# Mutating the sheet face of a minibinder against ThiS

The starting design was an 87-residue minibinder that laid one face of a β-sheet against the strands and neighbouring loops of its target, the sulfur carrier protein ThiS from Bacillota. Nothing here was measured in a lab; the structures and the effects of the mutations were all computed predictions.

Target sequence: MIKVNGHDVEWVEGLTVAALLEKLSKDDRFTYAINSTTTVMINREVIPRNDYPVRLLQEGDVILLYPQLMGG

Starting binder: GEEIEVEVPKGPYAVVAVEDKESKDLILIFFDADENIINAAVLDKDNNIRPLSLDPESKGRKRVIIRHRGKKYIFTTDNGKLRIIIQ

Predicted complex (target, then binder):
């Protein structure tokens, strides 16, 4: 299991950031957080967008999805 | 005061994080493709994230002031460099 914005999400070996975002874009719990402005952090580390297709997630990772579309 | 200089990250929605070692808060500074600072947020030690307001004394998007936990952070971008002054 991994945590995404505080929710438990299934982890499988070989899961990339890009694959996670694709999966979660179809999940009503996370559609608010996934758009072209989203910052991804893993364990408090900012992940550059160019790394999404190759950055692997590990069991127990804590992921934050932060959309920059700000409500004041 | 403390002064730090780093490269401005490339690309839209790029981010720089500055840690307050006492609180473990991360101040996140967000950039557009032209080295303009467009937003700020704080991530606390418990992984709660919230937006930060830019101080009204900020002058445009290349000089931004953020006040957080009694400290004044001055972010200045110039010629690919980000200078951070903590007071």
């Amino acid at each position: 299991m991994i945590k995404v914005n505080g929710h438990d999400v299934e982890w499988v070996e070989g899961l990339t950031v890009a694959a996670l975002l694709e999966k979660l874009s179809k999940d009503d719990r996370f559609t608010y957080a996934i758009n072209s402005t989203t910052t991804v952090m893993i364990n408090r580390e900012v992940i550059p967008r160019n790394d999404y297709p190759v950055r692997l997630l590990q069991e127990g990772d804590v992921i934050l999805l932060y959309p920059q579309l700000m409500g004041g | 005061g403390e002064e730090i200089e780093v490269e401005v990250p490339k690309g839209p929605y790029a981010v720089v994080a500055v840690e307050d070692k006492e609180s473990k808060d991360l101040i996140l500074i967000f950039f557009d493709a032209d080295e303009n600072i467009i937003n700020a947020a704080v991530l606390d030690k418990d992984n709660n994230i919230r937006p930060l307001s830019l101080d009204p004394e900020s002058k445009g998007r290349k000089r931004v002031i953020i006040r957080h936990r009694g400290k004044k952070y001055i972010f200045t971008t110039d010629n690919g460099k980000l200078r951070i002054i903590i007071q």

In the middle of the interface, binder Leu28 and Leu43 rested on target Met41, and binder Val15 met target Thr39 and Val46. Binder Phe30, Ala41 and Ile49 gathered around target Tyr66, while binder Tyr13 lay against target Thr37 and Gln68. On the other flank, target Arg44 formed hydrogen bonds with binder Asn47 and the backbone of binder Lys24 and Asp44, and leaned on binder Leu26 and Leu43. This design was the first lead.

## I38W and R50M

The I38W/R50M variant, built from the starting design, was predicted to be much the weaker binder. Binder Ile38 had only grazed target Gln68, and binder Arg50 had no lasting contact. The variant could not be placed reliably on ThiS, and such slight original contacts did not explain so large a loss.

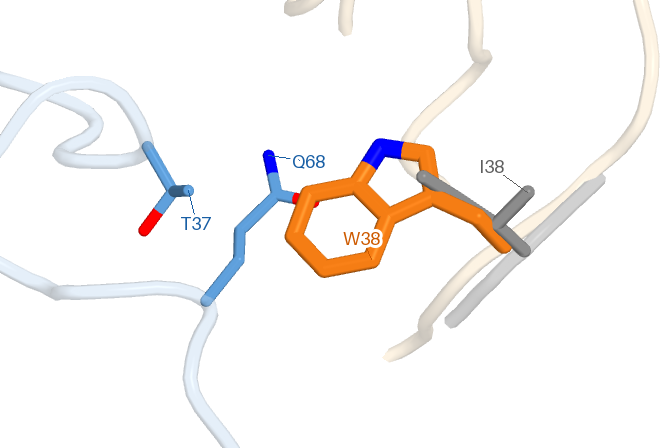
I38W overlaid on the earlier pose near target Thr37 and Gln68, with the old side chain gray, the new one orange and target residues blue. Only one of the repeated predictions is pictured each time, with dashes for its possible hydrogen bonds; the text goes by what most predictions agree on, which may be fewer bonds.

## V15E and K24L

Relative to the current lead, V15E with K24L made a far poorer predicted binder, with no dependable binding mode. Binder Val15 had sat against target Thr39 and Val46, where a partly buried carboxylate would probably be costly. Binder Lys24 had bonded to target Arg44 through its backbone, which leucine could do in principle, though neither mutation was tested alone.

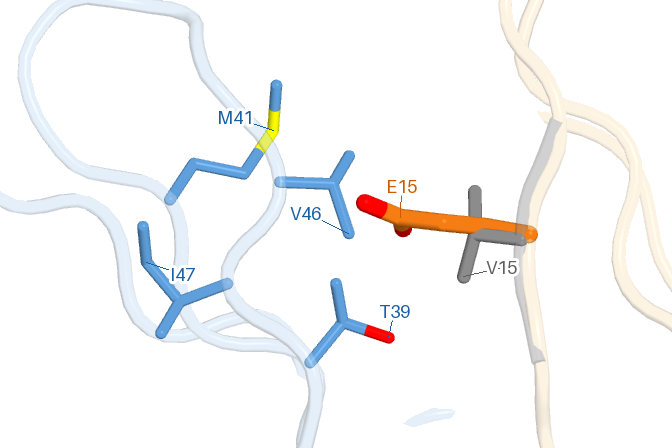
V15E overlaid on the earlier pose, with target Thr39, Met41, Val46 and Ile47.

## N47W and I49L

N47W and I49L on the binder sent predicted binding sharply down from the current lead. Binder Asn47 had hydrogen-bonded to target Arg44, and binder Ile49 had touched target Tyr66. Tryptophan is much larger and lacks the amide oxygen that can accept a bond from arginine. That may have mattered, but the variant's placement was too uncertain to check.

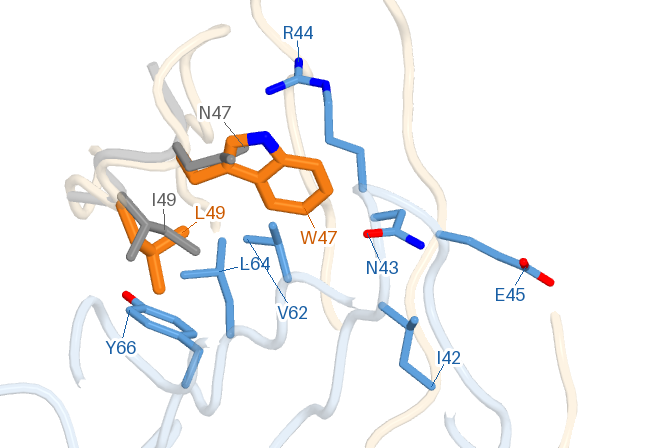
N47W and I49L overlaid on the earlier pose, with target residues including Arg44, Leu64 and Tyr66.

## F30L and L43I

The computed outcome for F30L with L43I, compared with the current lead, was a large loss. Binder Phe30 had covered target Tyr66 and Gln68, and binder Leu43 had bridged target Met41 and Arg44. No trustworthy complex emerged. Both replacements were still hydrophobic, suggesting that hydrophobicity was not enough once reach and branching changed.

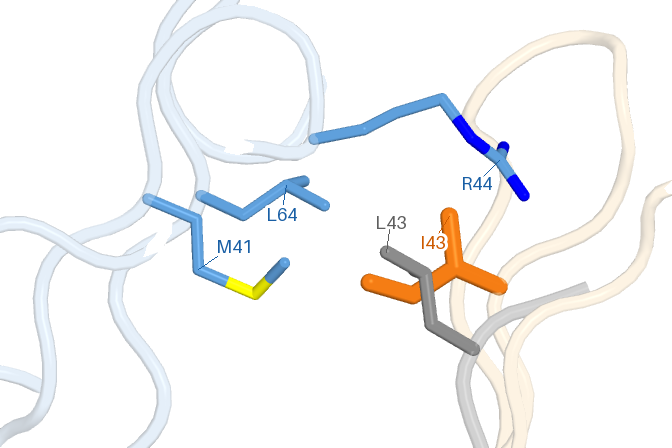
L43I beside target Met41, Arg44 and Leu64.

## D25E and I49Y

In terms of modelled binding, D25E with I49Y was a long step backward from the current lead. Binder Asp25 had merely brushed target Arg44, whereas binder Ile49 had packed against target Tyr66. A rigid phenol ring may have been hard to fit there, although the prediction gave no firm arrangement to inspect.

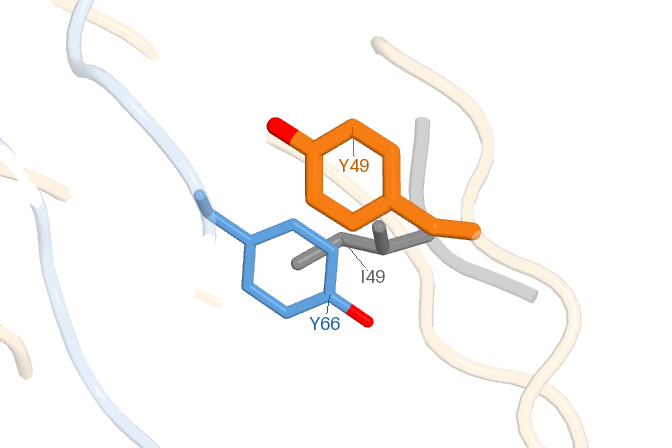
I49Y beside target Tyr66.

## N39A and A41F

N39A with A41F was predicted to be strongly detrimental relative to the current lead, and left the docking unresolved. Binder Asn39 had made only glancing contact with target Gln68. Binder Ala41 already reached target Tyr66 with just a methyl group, so a phenyl ring plausibly needed more room than the gap offered.

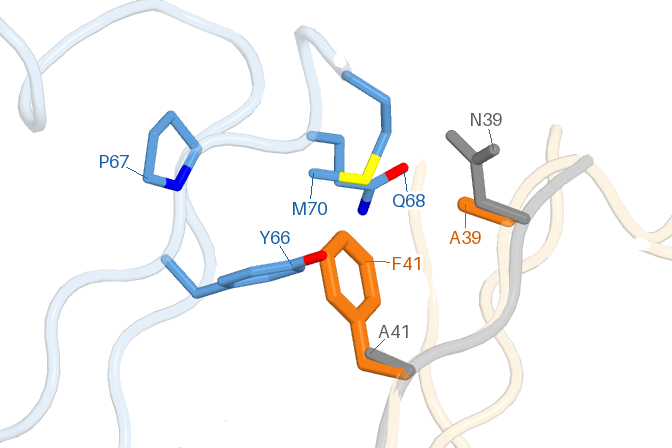
A41F and N39A overlaid on the earlier pose, with target Tyr66, Pro67, Gln68 and Met70.

## K24L and L26N

Built from the current lead, the K24L/L26N variant was computed to be by far the weaker binder. Both binder positions had served target Arg44, Lys24 through its backbone and Leu26 through packing. Arginine's flat head and aliphatic stem can rest on leucine, and a polar asparagine may have given poorer support. No credible pose was available to confirm this.

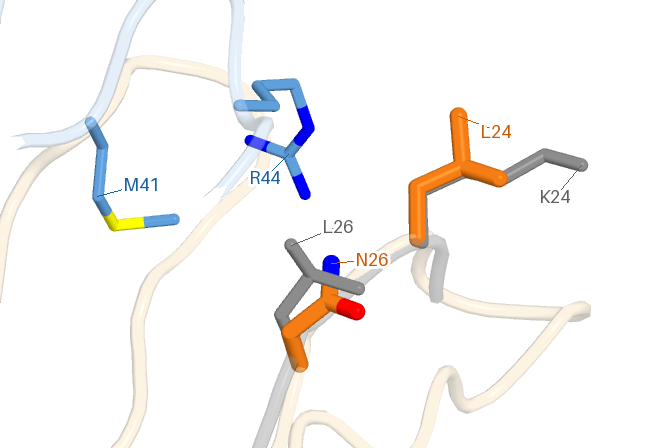
L26N and K24L overlaid on the earlier pose, with target Met41 and Arg44.

## F30L and D44N

Against the current lead, F30L with D44N gave a much poorer predicted binder, again without a settled placement. Binder Asp44 had held target Arg44 by a backbone bond, but its charge may also have attracted the arginine. Binder Phe30 had lain on target Tyr66 and Gln68, and a second loss involving F30L cast suspicion on leucine there without isolating it.

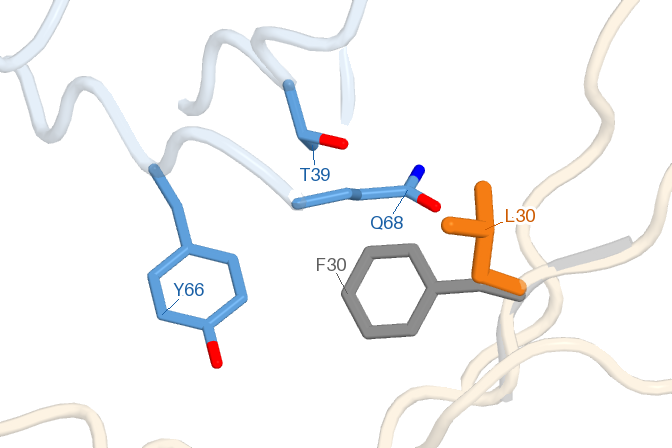
F30L overlaid on the earlier pose, with target Thr39, Tyr66 and Gln68.

## L26E and L28F

With L26E and L28F, predicted binding fell far below the current lead, which was still the starting design. Binder Leu26 had supported target Arg44, and binder Leu28 had met target Met41. Glutamate beside arginine might look like an easy salt bridge, but no convincing complex formed. Lost nonpolar packing, crowding by the new ring, or both could have been responsible.

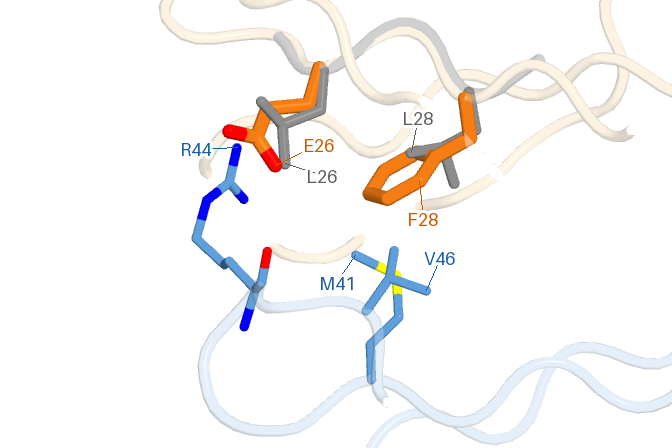
L28F and L26E overlaid on the earlier pose, with target Met41, Arg44 and Val46.

## F30K and D46N

The predicted outcome for F30K with D46N was a gain over the current lead, and both mutations were carried forward. Binder Lys30 kept phenylalanine's packing against target Tyr66 and Gln68, while adding hydrogen bonds to target Thr39 and the backbone of target Thr37 and Tyr66. Lysine probably suited this spot because its methylenes can lie along a ring while its amine reaches oxygens that phenylalanine cannot satisfy.

Nearby, binder Tyr13 gained a backbone bond to target Thr39, and binder Val15 and Leu28 reached target Tyr66, although binder Leu43 lost its packing with target Arg44. Binder loop position 46 made no persistent contact before or after, so the structure pointed to Lys30 without proving it.

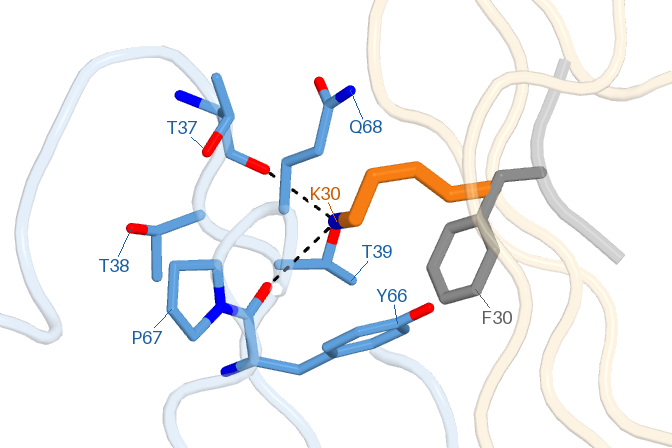
F30K with target Thr37, Thr38, Thr39, Tyr66, Pro67 and Gln68.

## V15T and A40M

In predicted binding, V15T with A40M improved on the current lead and replaced it. Threonine has nearly valine's shape, and binder Thr15 retained the packing against target Thr39, Val46 and Tyr66 while adding a hydrogen bond to that same Thr39. Binder Met40, like the alanine before it, only skimmed target Tyr66, and binder Ile49 lost packing with target Leu64. The new hydroxyl was the more visible explanation, though the pair was never separated.

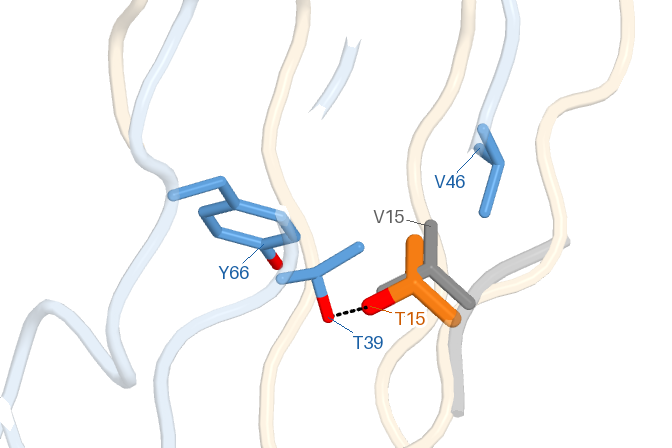
V15T with target Thr39, Val46 and Tyr66.

## A14K and A41L

A14K with A41L was likely detrimental to modelled binding relative to the current lead. Binder Lys14 lost alanine's faint touch on target Thr39, while binder Leu41 still met target Tyr66. Packing shifted around target Gln68 and Leu64, binder Tyr13 lost its backbone bond to target Thr39, and binder Thr15 came off target Val46. As with A41F, extra bulk may have disturbed how the sheet sat.

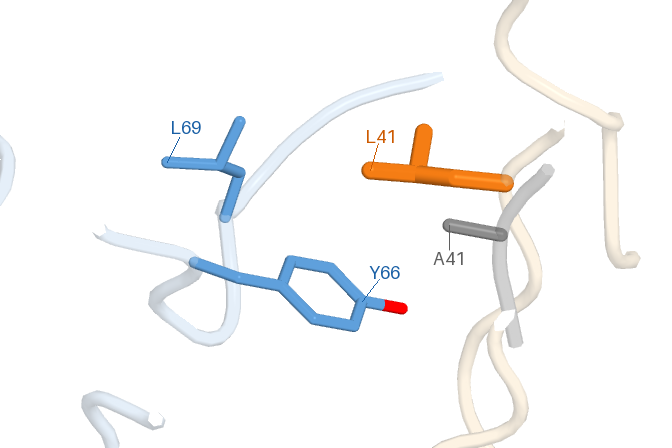
A41L with target Tyr66 and Leu69.

## Y13S and L43I

The Y13S/L43I variant was made from the current lead and was predicted to bind far more weakly. Binder Ser13 exchanged tyrosine's packing on target Ser36 and Thr37 for hydrogen bonds to the backbone of target Ser36, Thr37 and Thr38. Binder Ile43 kept target Met41 and Leu64 but lost Arg44. Binder Thr15 and Ile49 also stopped packing against target Tyr66 and Leu69, respectively. Apparently the added hydrogen bonds could not pay for the lost packing.

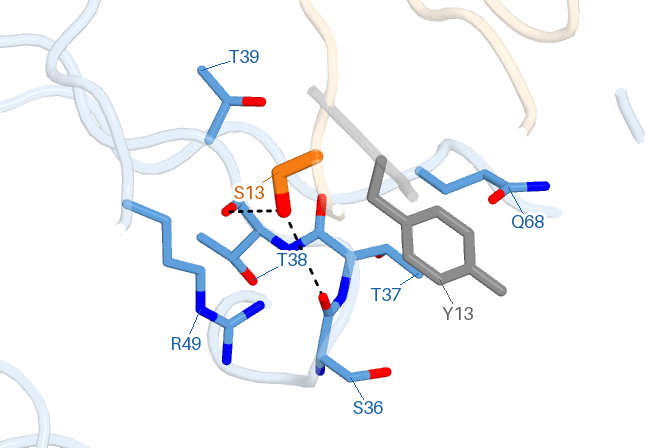
Y13S with target Ser36, Thr37, Thr38, Thr39, Arg49 and Gln68.

## D25Y and G60S

Relative to the current lead, D25Y with G60S made a better predicted binder, and both were kept. Binder Tyr25 was only marginally in touch with target Arg44, as aspartate had been, and binder loop position 60 had no regular contact in either form. Elsewhere, binder Ile49 lost packing with target Leu69. The contacts did not account for this gain.

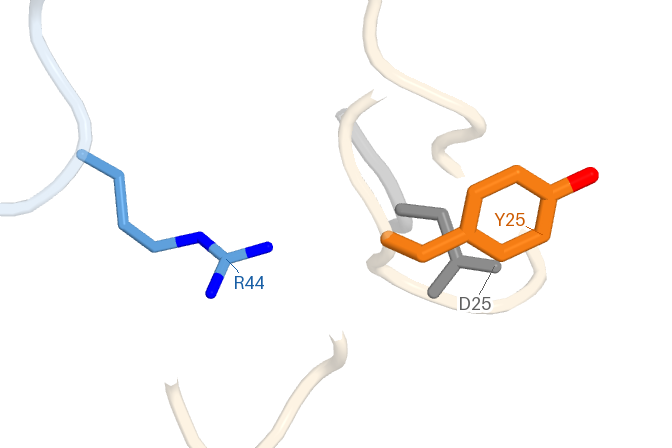
D25Y beside target Arg44.

## Y13F and A17G

Y13F and A17G took computed binding down from the current lead. Binder Phe13 preserved both the packing on target Thr37 and the backbone bond to target Thr39. Binder Gly17 gave up alanine's light contact with target Val46, and binder Leu26 slipped off target Arg44. Glycine is a poor strand former, so a loosened sheet was one plausible cause.

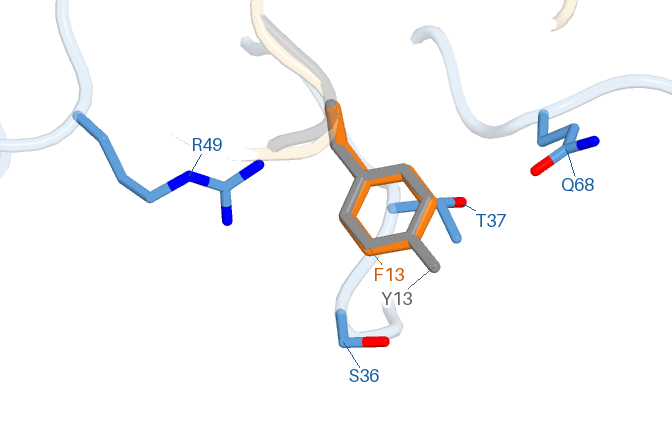
Y13F with target Ser36, Thr37, Arg49 and Gln68.

## L28F and K30F

For L28F with K30F, the predicted result against the current lead was a heavy loss. Restoring binder Phe30 gave packing on target Thr39, Tyr66 and Gln68 but erased lysine's hydrogen bonds. Binder Phe28 kept target Met41 and traded target Tyr66 for Val46. Binder Tyr13 also lost its backbone bond to target Thr39, and target Tyr66 lost packing from binder Thr15 and a hydrogen bond from binder Asn39. Either mutation could have contributed.

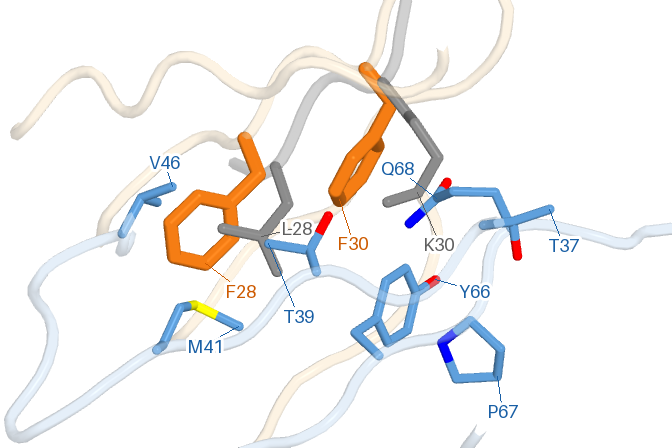
K30F and L28F with target residues including Thr37, Thr39, Met41, Val46 and Tyr66.

## Y13F and I49M

In modelled binding, Y13F with I49M was neither a gain nor a loss, so the current lead stayed. Binder Phe13 again matched tyrosine's contacts. Binder Met49 packed against target Tyr66 and Leu69, which isoleucine by now scarcely reached, with no net benefit. Unless the effects cancelled, the hydroxyl of binder Tyr13 was dispensable, making A17G the likelier cause of the Y13F/A17G loss.

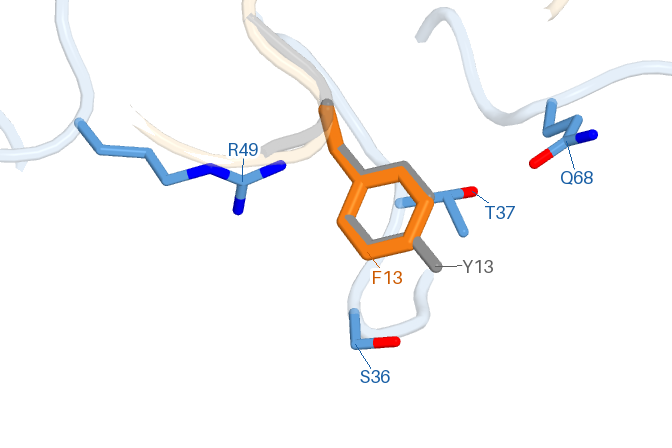
Y13F near target Ser36, Thr37, Arg49 and Gln68.

## K30F and I38V

K30F with I38V was expected to be highly detrimental to binding relative to the current lead. Binder Phe30 again lacked lysine's hydrogen bonds, and binder Val38 lost isoleucine's backbone bond to target Gln68. Binder Tyr13 switched its backbone bond from target Thr39 to Gln68, while binder Thr15 and Leu28 left target Tyr66. This largely reversed the changes that had arrived with F30K, supporting the inference that lysine helped seat its neighbours.

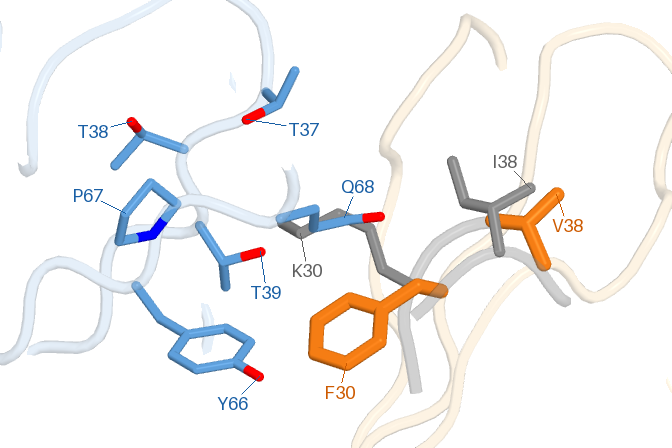
K30F and I38V with target Thr37, Thr38, Thr39, Tyr66, Pro67 and Gln68.

## K45R and P51D

The K45R/P51D variant, built from the current lead, was the weaker predicted binder and was not kept. Binder position 45 stayed at the fringe of target Arg44. Binder Asp51 gained a hydrogen bond to target Tyr66 but gave up proline's packing on target Leu69. Binder Thr15 and Leu28 also came away from target Tyr66, and binder Tyr13 lost its backbone bond to target Thr39. The new bond seemingly did not offset a poorer overall fit.

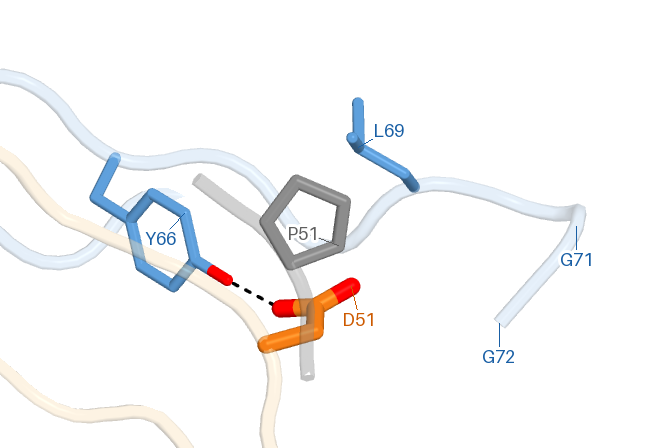
P51D with target Tyr66, Leu69, Gly71 and Gly72.

## The final design

The best design carried V15T, D25Y, F30K, A40M, D46N and G60S, and was predicted to bind far better than the start, with a confidently modelled interface.

Final binder: GEEIEVEVPKGPYATVAVEDKESKYLILIKFDADENIINMAVLDKNNNIRPLSLDPESKSRKRVIIRHRGKKYIFTTDNGKLRIIIQ

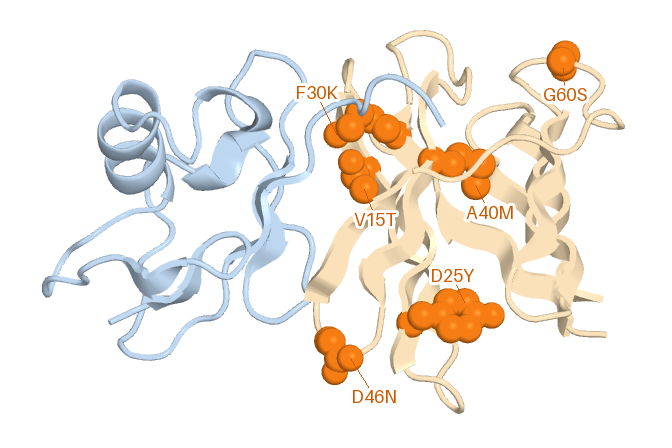
The final complex, with the target pale blue, the binder pale orange and side chains that differ from the start as orange spheres.

## What ThiS wants from a binder

Because the mutations came in pairs, preferences at single positions remain inferences. The predictions most clearly favored lysine at binder position 30, where a long hydrogen-bond donor could lie along target Tyr66 and reach target Thr39 and the nearby backbone. Beside it, they favored a compact, uncharged threonine at binder position 15 and an aromatic ring at 13 against target Thr37.

Across target Met41, Arg44, Leu64 and Tyr66, they favored keeping binder Leu26, Leu28 and Leu43, along with the small Ala41. Every lead retained binder Asn47, Lys24 and Asp44, the hydrogen-bonding partners of target Arg44. In the final design, binder Ile38, Asn39 and Pro51 held the target stretch from Tyr66 to Leu69.

The predictions disfavored variants with extra bulk at binder positions 28, 41 or 47, acidic residues at 15, 26 or 51, isoleucine at 43, glycine at 17, or a purely hydrophobic residue in place of Lys30. New hydrogen bonds accompanied predicted gains when the mutated side chain kept its packing, and losses when it gave that packing up.